Substitutions in a minibinder against a LexA repressor DNA-binding domain-containing protein

The target was the LexA repressor DNA-binding domain-containing protein from an Afipia species.

Target sequence: MNATARTVQFGLTPRQQECLDAIKAHIATHHCAPTRGELADALGLRSKGHVNLMLASLEARGWIKVQPNAARAIVVLSKTDDDLSPAVEAALQAHCERTGERRADIINDAVMLFLDGVAYDGDDL

Starting binder sequence: SGEDQREMRRLSAEIQPLLARAQELLRKLKRMGLDEEKYQLYRRFIYNFEEMGSAAETVEEFEIPFDGSAFLVMKMEQAVRRLAAQ

This is the structural model for those sequences.
Amino acid sequence: MNATARTVQFGLTPRQQECLDAIKAHIATHHCAPTRGELADALGLRSKGHVNLMLASLEARGWIKVQPNAARAIVVLSKTDDDLSPAVEAALQAHCERTGERRADIINDAVMLFLDGVAYDGDDL
Amino acid sequence: SGEDQREMRRLSAEIQPLLARAQELLRKLKRMGLDEEKYQLYRRFIYNFEEMGSAAETVEEFEIPFDGSAFLVMKMEQAVRRLAAQ
């Protein structure tokens, strides 16, 4: 489990999102990663070179890991914060902009507060 | 915008007893020997929920710091009970 790859994910353009969705759909259906040719076909692209640029962008933004020179070596990384509701996401972003707090620090603090007392069985019993 | 702003001021006032209770609990926990890391964690939440509540411009934005403050008070009351049982 690669803990470094799970700490930061950045937003995607609509086209990059489409590429990520195609990778996920292929894995869900065929139980293996798509080849670059299969991705090119799915995205309507004429060349594997363009696919490679998209994969590099997805990897740089923390959404996938790609082993070089391997046909089916794309791994989709777990999103650390993709399930926040729109209201919570908006409030968090606005708070961070006003205070200079980092998003990741606030999320970590919130998890720490939730877990506070859980390991000690904080019930009165 | 006047009616919405008046409603927002009323909702902001409802968070004040929660935050005041949290500050009271923080002082009590410090006297009871609360770990410094947890003291700072609770202190940051009090400050952050005060800021979020004062900056809220919609009912939806207010609900987050309000519910968060209630959750924080619950956790701090549990911490008081935990330390008192030692």
């Amino acid at each position: 489990m690669n803990a470094t790859a799970r700490t930061v994910q950045f937003g995607l353009t609509p086209r990059q999102q489409e590429c990520l969705d195609a990778i996920k759909a292929h894995i869900a259906t065929h139980h293996c990663a798509p080849t670059r040719g299969e991705l090119a076909d799915a995205l309507g692209l004429r060349s594997k070179g363009h696919v490679n640029l998209m994969l590099a962008s997805l990897e740089a933004r923390g959404w996938i890991k790609v082993q070089p020179n391997a046909a089916r070596a794309i791994v989709v990384l777990s999103k650390t914060d993709d399930d926040l509701s729109p209201a919570v996401e908006a409030a968090l972003q606005a708070h961070c902009e006003r205070t200079g707090e980092r998003r990741a620090d606030i999320i970590n603090d919130a998890v720490m507060l939730f877990l506070d007392g859980v390991a000690y069985d904080g019930d009165d019993l | 915008s006047g009616e919405d702003q008046r409603e927002m001021r009323r909702l902001s006032a409802e968070i004040q007893p929660l935050l005041a209770r949290a500050q009271e609990l923080l002082r009590k926990l410090k006297r009871m020997g609360l770990d410094e890391e947890k003291y700072q964690l609770y202190r940051r939440f009090i400050y952050n929920f005060e800021e979020m509540g004062s900056a809220a411009e919609t009912v939806e934005e207010f609900e987050i710091p309000f519910d968060g403050s209630a959750f924080l008070v619950m956790k701090m009351e549990q911490a008081v009970r935990r330390l008192a049982a030692q």

Every structure and every effect on binding described here was predicted by computation, not measured.

Variant 1. Phe71→Asn + Leu72→Met + Lys75→Arg altered helix 3 of the starting binder, which served as the first template and had no reliable pose from which to read contacts. Judged against the template, the set conferred diminished predicted binding. The variant could not be placed reliably either. Trading an aromatic ring for a polar amide may have removed useful nonpolar surface, but no substitution could be singled out.

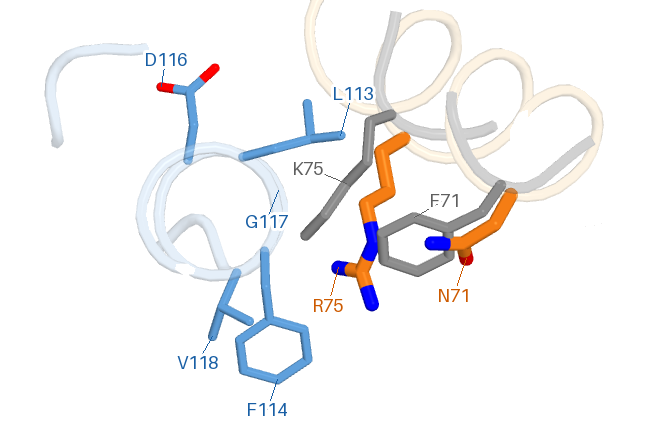
Binder Lys75→Arg and Phe71→Asn, with old side chains in gray, new ones in orange, and target Leu113, Phe114, Asp116, Gly117 and Val118 in blue. These views use one predicted model apiece and draw its polar contacts as dashes; the description keeps to bonds found in a majority of the models.

Variant 2. Glu51→Asp shortened an acidic side chain in binder helix 2, whose partners were unknown. The modelled interaction kept roughly the strength of the template, and the substitution was not retained. The charge was conserved, and the binder's position remained uncertain.

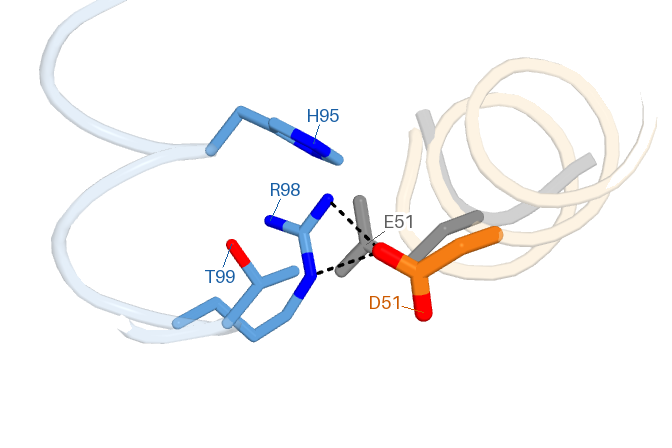
Binder Glu51→Asp with target His95, Arg98 and Thr99.

Variant 3. Lys38→Ala removed a long, positively charged side chain from binder helix 2, again with no assignable partners. The prediction was a probable impairment. No dependable pose emerged, so contacts could not explain the loss.

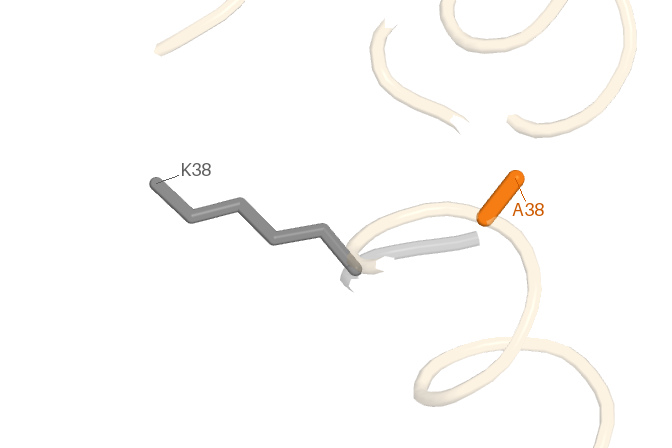
Binder Lys38→Ala, with the old binder laid onto the new pose and no target residue near enough to draw.

Variant 4. Met52→Gly + Leu72→Tyr replaced nonpolar residues in helices 2 and 3 of the still unplaced binder. The computed consequence was weakened binding. The pose stayed unresolved. Glycine tends to destabilize helices and tyrosine is bulkier and more polar than leucine, so either could have contributed.

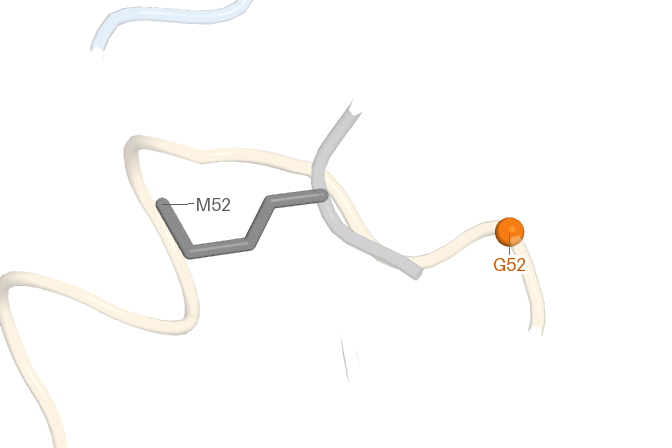
Binder Met52→Gly, with the old binder overlaid on the new pose and no target residue within drawing range.

Variant 5. Phe45→Met exchanged a rigid ring in binder helix 2, its contacts undefined, for a flexible nonpolar chain. Compared with the template, it conferred improved predicted binding, and this variant became the template. The binder now had a credible pose, with Met45 resting against target Asp109 and Leu113. Flexibility may have helped this particular sequence settle, but the contacts did not show why methionine did better.

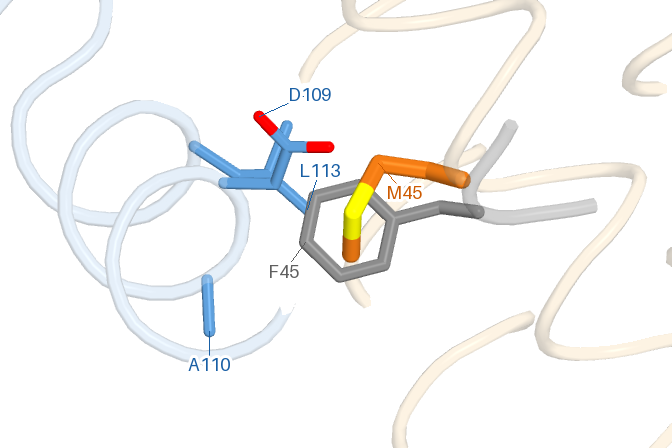
Binder Phe45→Met with target Asp109, Ala110 and Leu113.

Variant 6. Tyr42→Asn changed a binder helix 2 residue that lay against target Leu113 and Asp116 and hydrogen-bonded to the latter. The modelled interaction lost a great deal of strength against the template. The binder no longer had a well-defined position. Asparagine can form hydrogen bonds, but it probably lacked both the reach to meet the aspartate and the broad face to cover the leucine.

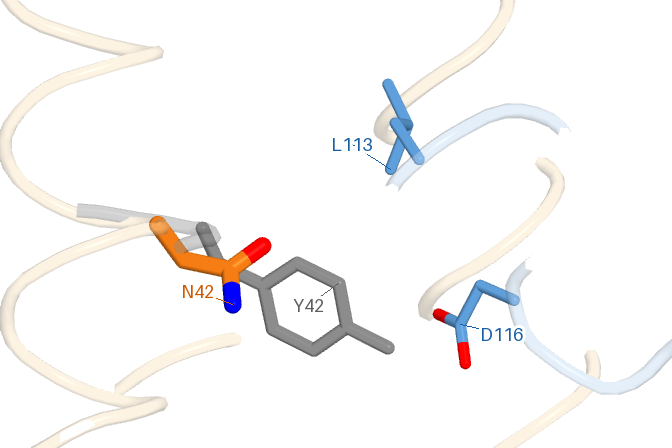
Binder Tyr42→Asn, laid onto the earlier design's pose, with target Leu113 and Asp116.

Variant 7. Asn48→Arg + Ser69→Ala involved binder helices 2 and 3. Asn48 had touched target His95 and Ile106 and hydrogen-bonded to the histidine, whereas Ser69 had no consistent partner. The prediction was a probable improvement, and a large one, so both entered the template. Arg48 gave up that hydrogen bond but lay along target His95, Ile106 and Asp109 and formed salt bridges to Glu101 and Asp109. Binder Ala69 had no consistent partner either. Elsewhere, binder Glu51 gained packing and a hydrogen bond with target His95 while losing a backbone hydrogen bond with target Arg98. Binder Ile64 reached target Ala87, and binder Lys38 stopped packing against target Asp116. A long cation spanning two acids seemed the likeliest source of the gain, although alanine may also have steadied its helix, and neither was tested alone.

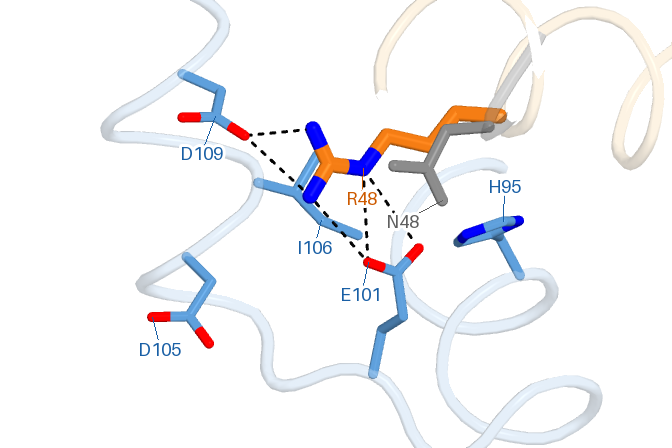
Binder Asn48→Arg with target His95, Glu101, Asp105, Ile106 and Asp109.

Variant 8. Met45→Phe restored the binder's original ring where methionine had touched target Asp109 and Leu113. The expected consequence was preserved binding, and the template kept methionine. Phe45 made the same contacts and added target Ala110, while binder Lys38 met target Asp116 and binder Leu41 met target Leu113. The extra contacts brought no clear benefit, suggesting that either nonpolar side chain sufficed in this background.

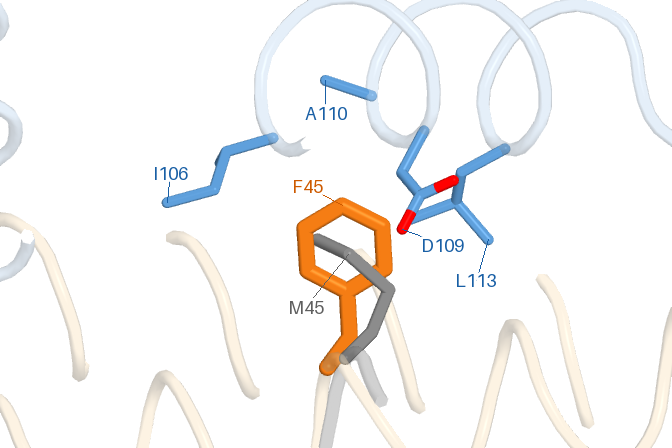
Binder Met45→Phe with target Ile106, Asp109, Ala110 and Leu113.

Variant 9. Glu37→Gln neutralized a binder helix 2 residue that had no lasting contact with the target. Judged against the template, it conferred essentially no change in predicted binding and was set aside. Glutamine found no partner either, so this charge apparently mattered little.

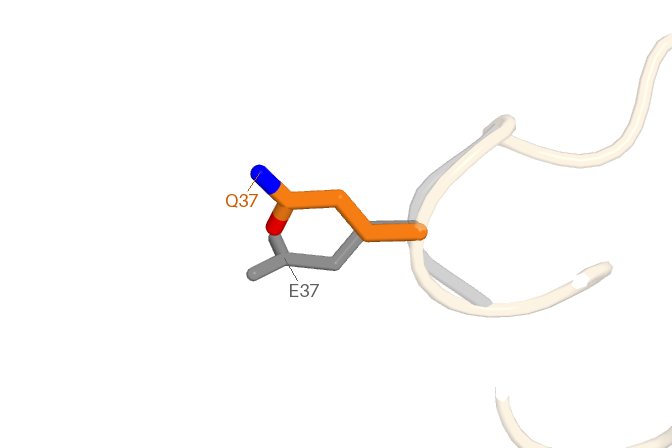
Binder Glu37→Gln, with no target residue close enough to show.

Variant 10. Gln16→Lys + Met45→Phe + Pro65→Val altered binder helices 1, 2 and 3, respectively. Of the old residues, only Met45 had consistently touched the target, at Asp109 and Leu113. The modelled interaction gained strength over the template, and all three were carried forward. Phe45 again added target Ala110, and binder Lys38 and Leu41 again reached target Asp116 and Leu113, respectively. Binder Lys16 and Val65 made no regular target contact. Because Met45→Phe alone had been neutral, the gain presumably needed at least one of its companions. Removing a proline, which cannot donate a backbone hydrogen bond, may have made helix 3 more regular.

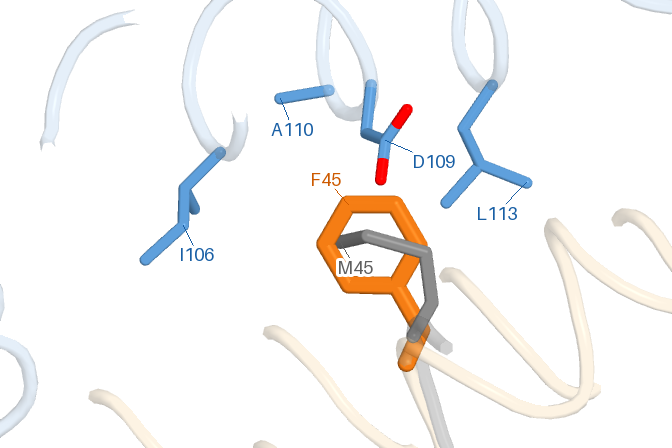
Binder Met45→Phe beside target Ile106, Asp109, Ala110 and Leu113.

Variant 11. Tyr42→Trp + Met52→Lys + Ile64→Val changed three binder contacts. The tyrosine had engaged target Leu113 and Asp116, the methionine target His95, and the isoleucine target Ala87 and Val88. The prediction was a probable impairment, and a severe one. No trustworthy pose remained. Tryptophan lacks tyrosine's hydroxyl, lysine put a charge at a packing position, and valine has less reach than isoleucine, so any of them might have been responsible.

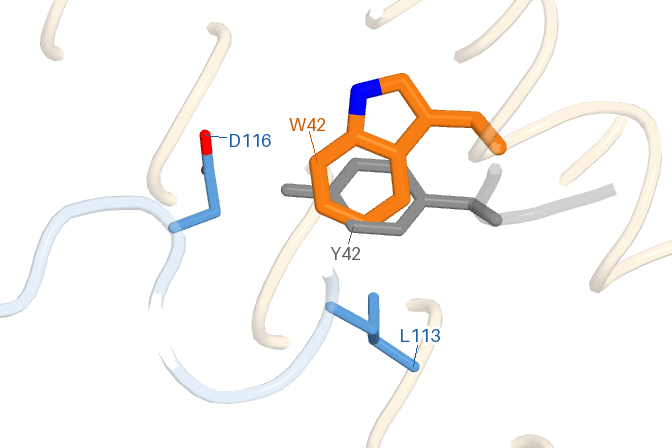
Binder Tyr42→Trp with target Leu113 and Asp116.

Variant 12. Leu41→Gly + Leu72→Ile replaced two binder leucines that met target Leu113 from different helices, with Leu41 also touching target Asp109 and Met112. The computed consequence was greatly weakened binding. The binder could no longer be located with confidence. Glycine removed a side chain and may have loosened helix 2, while isoleucine, which branches closer to the backbone, may have fitted less well. Their effects were not separated.

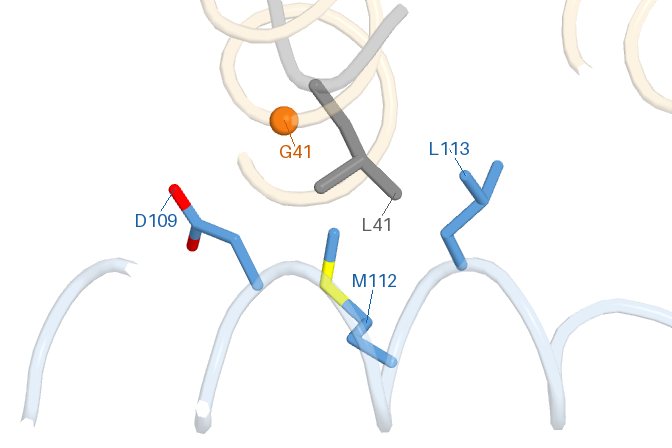
Binder Leu41→Gly with target Asp109, Met112 and Leu113.

Variant 13. Arg44→Pro + Leu72→Arg + Lys75→Tyr involved both charged and nonpolar contacts. Binder Arg44 had formed a salt bridge with target Asp109, and binder Leu72 had touched target Leu113. Binder Lys75 had run along target Leu113, Phe114 and Asp116, hydrogen-bonding to the backbone of the last two. Relative to the template, the set conferred sharply diminished predicted binding. The pose became unreliable. Proline could have disrupted helix 2, arginine brought charge to a nonpolar patch, and tyrosine probably could not reproduce lysine's hydrogen bonds.

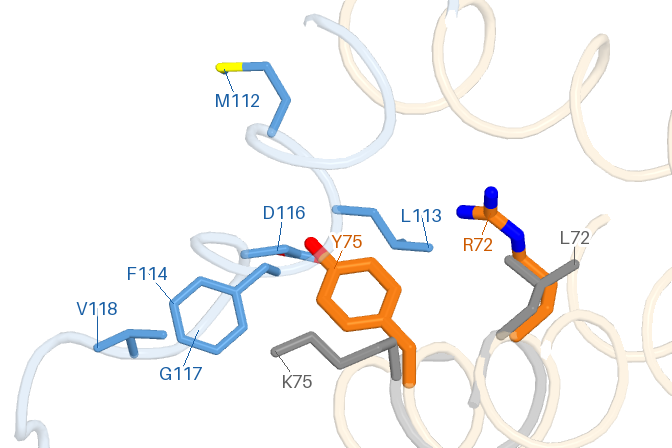
Binder Lys75→Tyr and Leu72→Arg, laid onto the earlier design's pose, with target residues including Met112, Leu113, Phe114 and Asp116.

Variant 14. Glu51→Arg + Ile64→Met reversed one binder charge and reshaped a nonpolar side chain. Glu51 had touched target His95 and Thr99, with a hydrogen bond to the histidine and a salt bridge to target Arg98. Ile64 had covered target Ala87 and Val88. The modelled interaction lost much of its strength against the template. Arg51 retained only the contact with target Thr99, and Met64 had no stable partner. Repulsion from target Arg98 was a plausible cause, though the lost nonpolar packing may have mattered too.

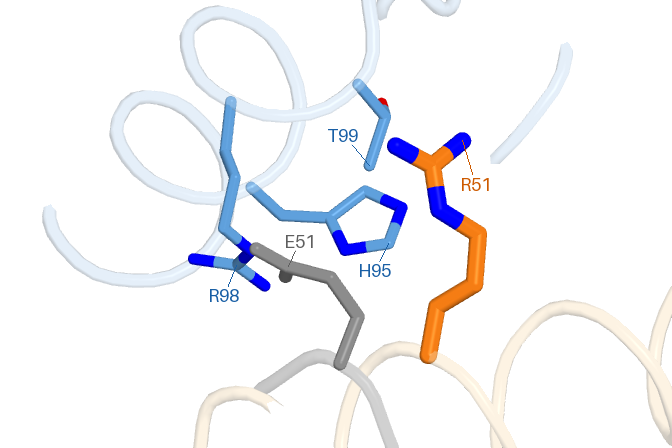
Binder Glu51→Arg with target His95, Arg98 and Thr99.

Variant 15. Glu51→Asp + Ala55→Val + Phe71→Ile revisited the binder glutamate beside target His95, Arg98 and Thr99. Binder Ala55 had touched target Arg98, and binder Phe71 had rested on target Leu113 and Phe114. The prediction was a probable impairment. Asp51 kept the hydrogen bond and salt bridge but lost target Thr99, and Val55 still touched target Arg98. Ile71 made no sustained contact, and binder Leu41 slipped off target Leu113. Poorer coverage of the nonpolar patch seemed a likely cause. Glu51→Asp alone had been neutral in variant 2, but that binder lacked a reliable pose, so a contribution here could not be excluded.

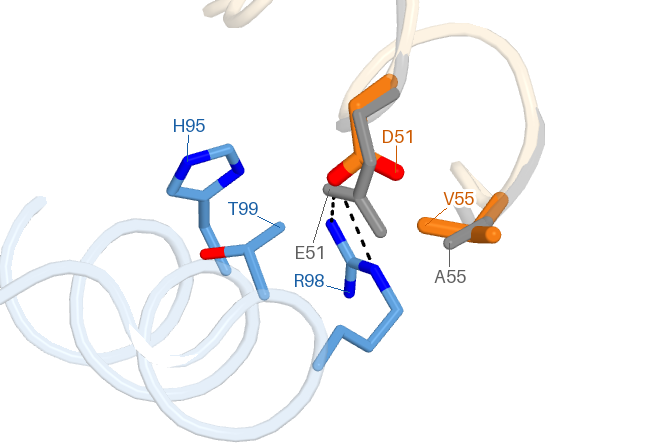
Binder Glu51→Asp and Ala55→Val with target His95, Arg98 and Thr99.

Variant 16. Met74→Ser put a small polar residue at a binder helix 3 position with no persistent target contact. The expected consequence was preserved binding, and the template stayed as it was. Serine did not engage the target either, which probably explained the tolerance.

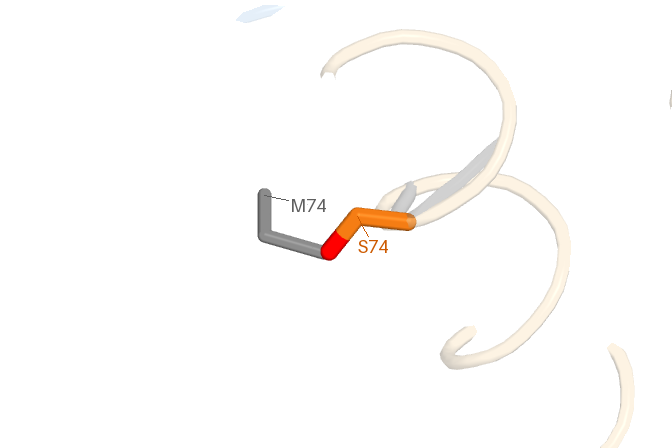
Binder Met74→Ser, with no target residue near enough to appear.

The best design was variant 10, which had a confidently modelled interface and far better predicted binding than the start. It carried Gln16→Lys + Asn48→Arg + Pro65→Val + Ser69→Ala, with position 45 back at phenylalanine.

Final binder sequence: SGEDQREMRRLSAEIKPLLARAQELLRKLKRMGLDEEKYQLYRRFIYRFEEMGSAAETVEEFEIVFDGAAFLVMKMEQAVRRLAAQ

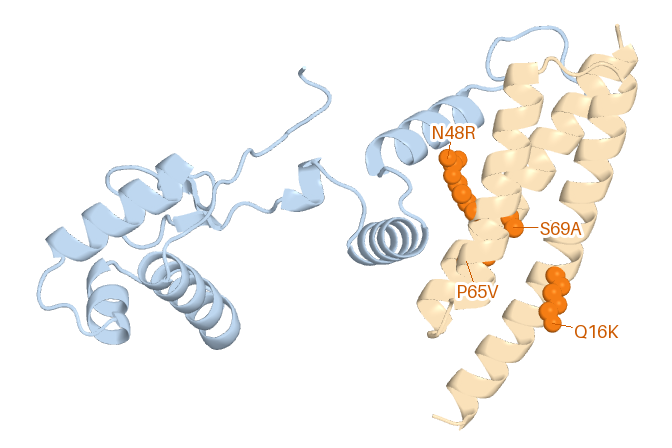
The whole final complex, with the target in pale blue, the binder in pale orange and side chains that differ from the start as orange spheres.

The predictions favored a binder whose helices 2 and 3 surrounded target Leu113 and its neighbors with nonpolar side chains: binder Leu41, Tyr42, Phe71, Leu72 and either phenylalanine or methionine at 45. Farther along, binder Met52 met target His95, and binder Ile64 covered target Ala87 and Val88. The predictions also favored matching the target's charges, with binder Arg48 between target Glu101 and Asp109, binder Arg44 at target Asp109, and an acid at binder position 51 facing target His95 and Arg98. Target Asp116 received salt bridges from binder Lys38 and Arg82 and a hydrogen bond from binder Tyr42, while binder Lys75 hydrogen-bonded to the backbone there.

The change most clearly disfavored in the predictions was replacing binder Tyr42 with a short polar residue. Combined substitutions also argued, less directly, against glycine or proline in helix 2, positive charge at binder positions 51, 52 or 72, and loss of the ring at 71. Binder positions 37 and 74 tolerated the substitutions tried but offered no predicted gain.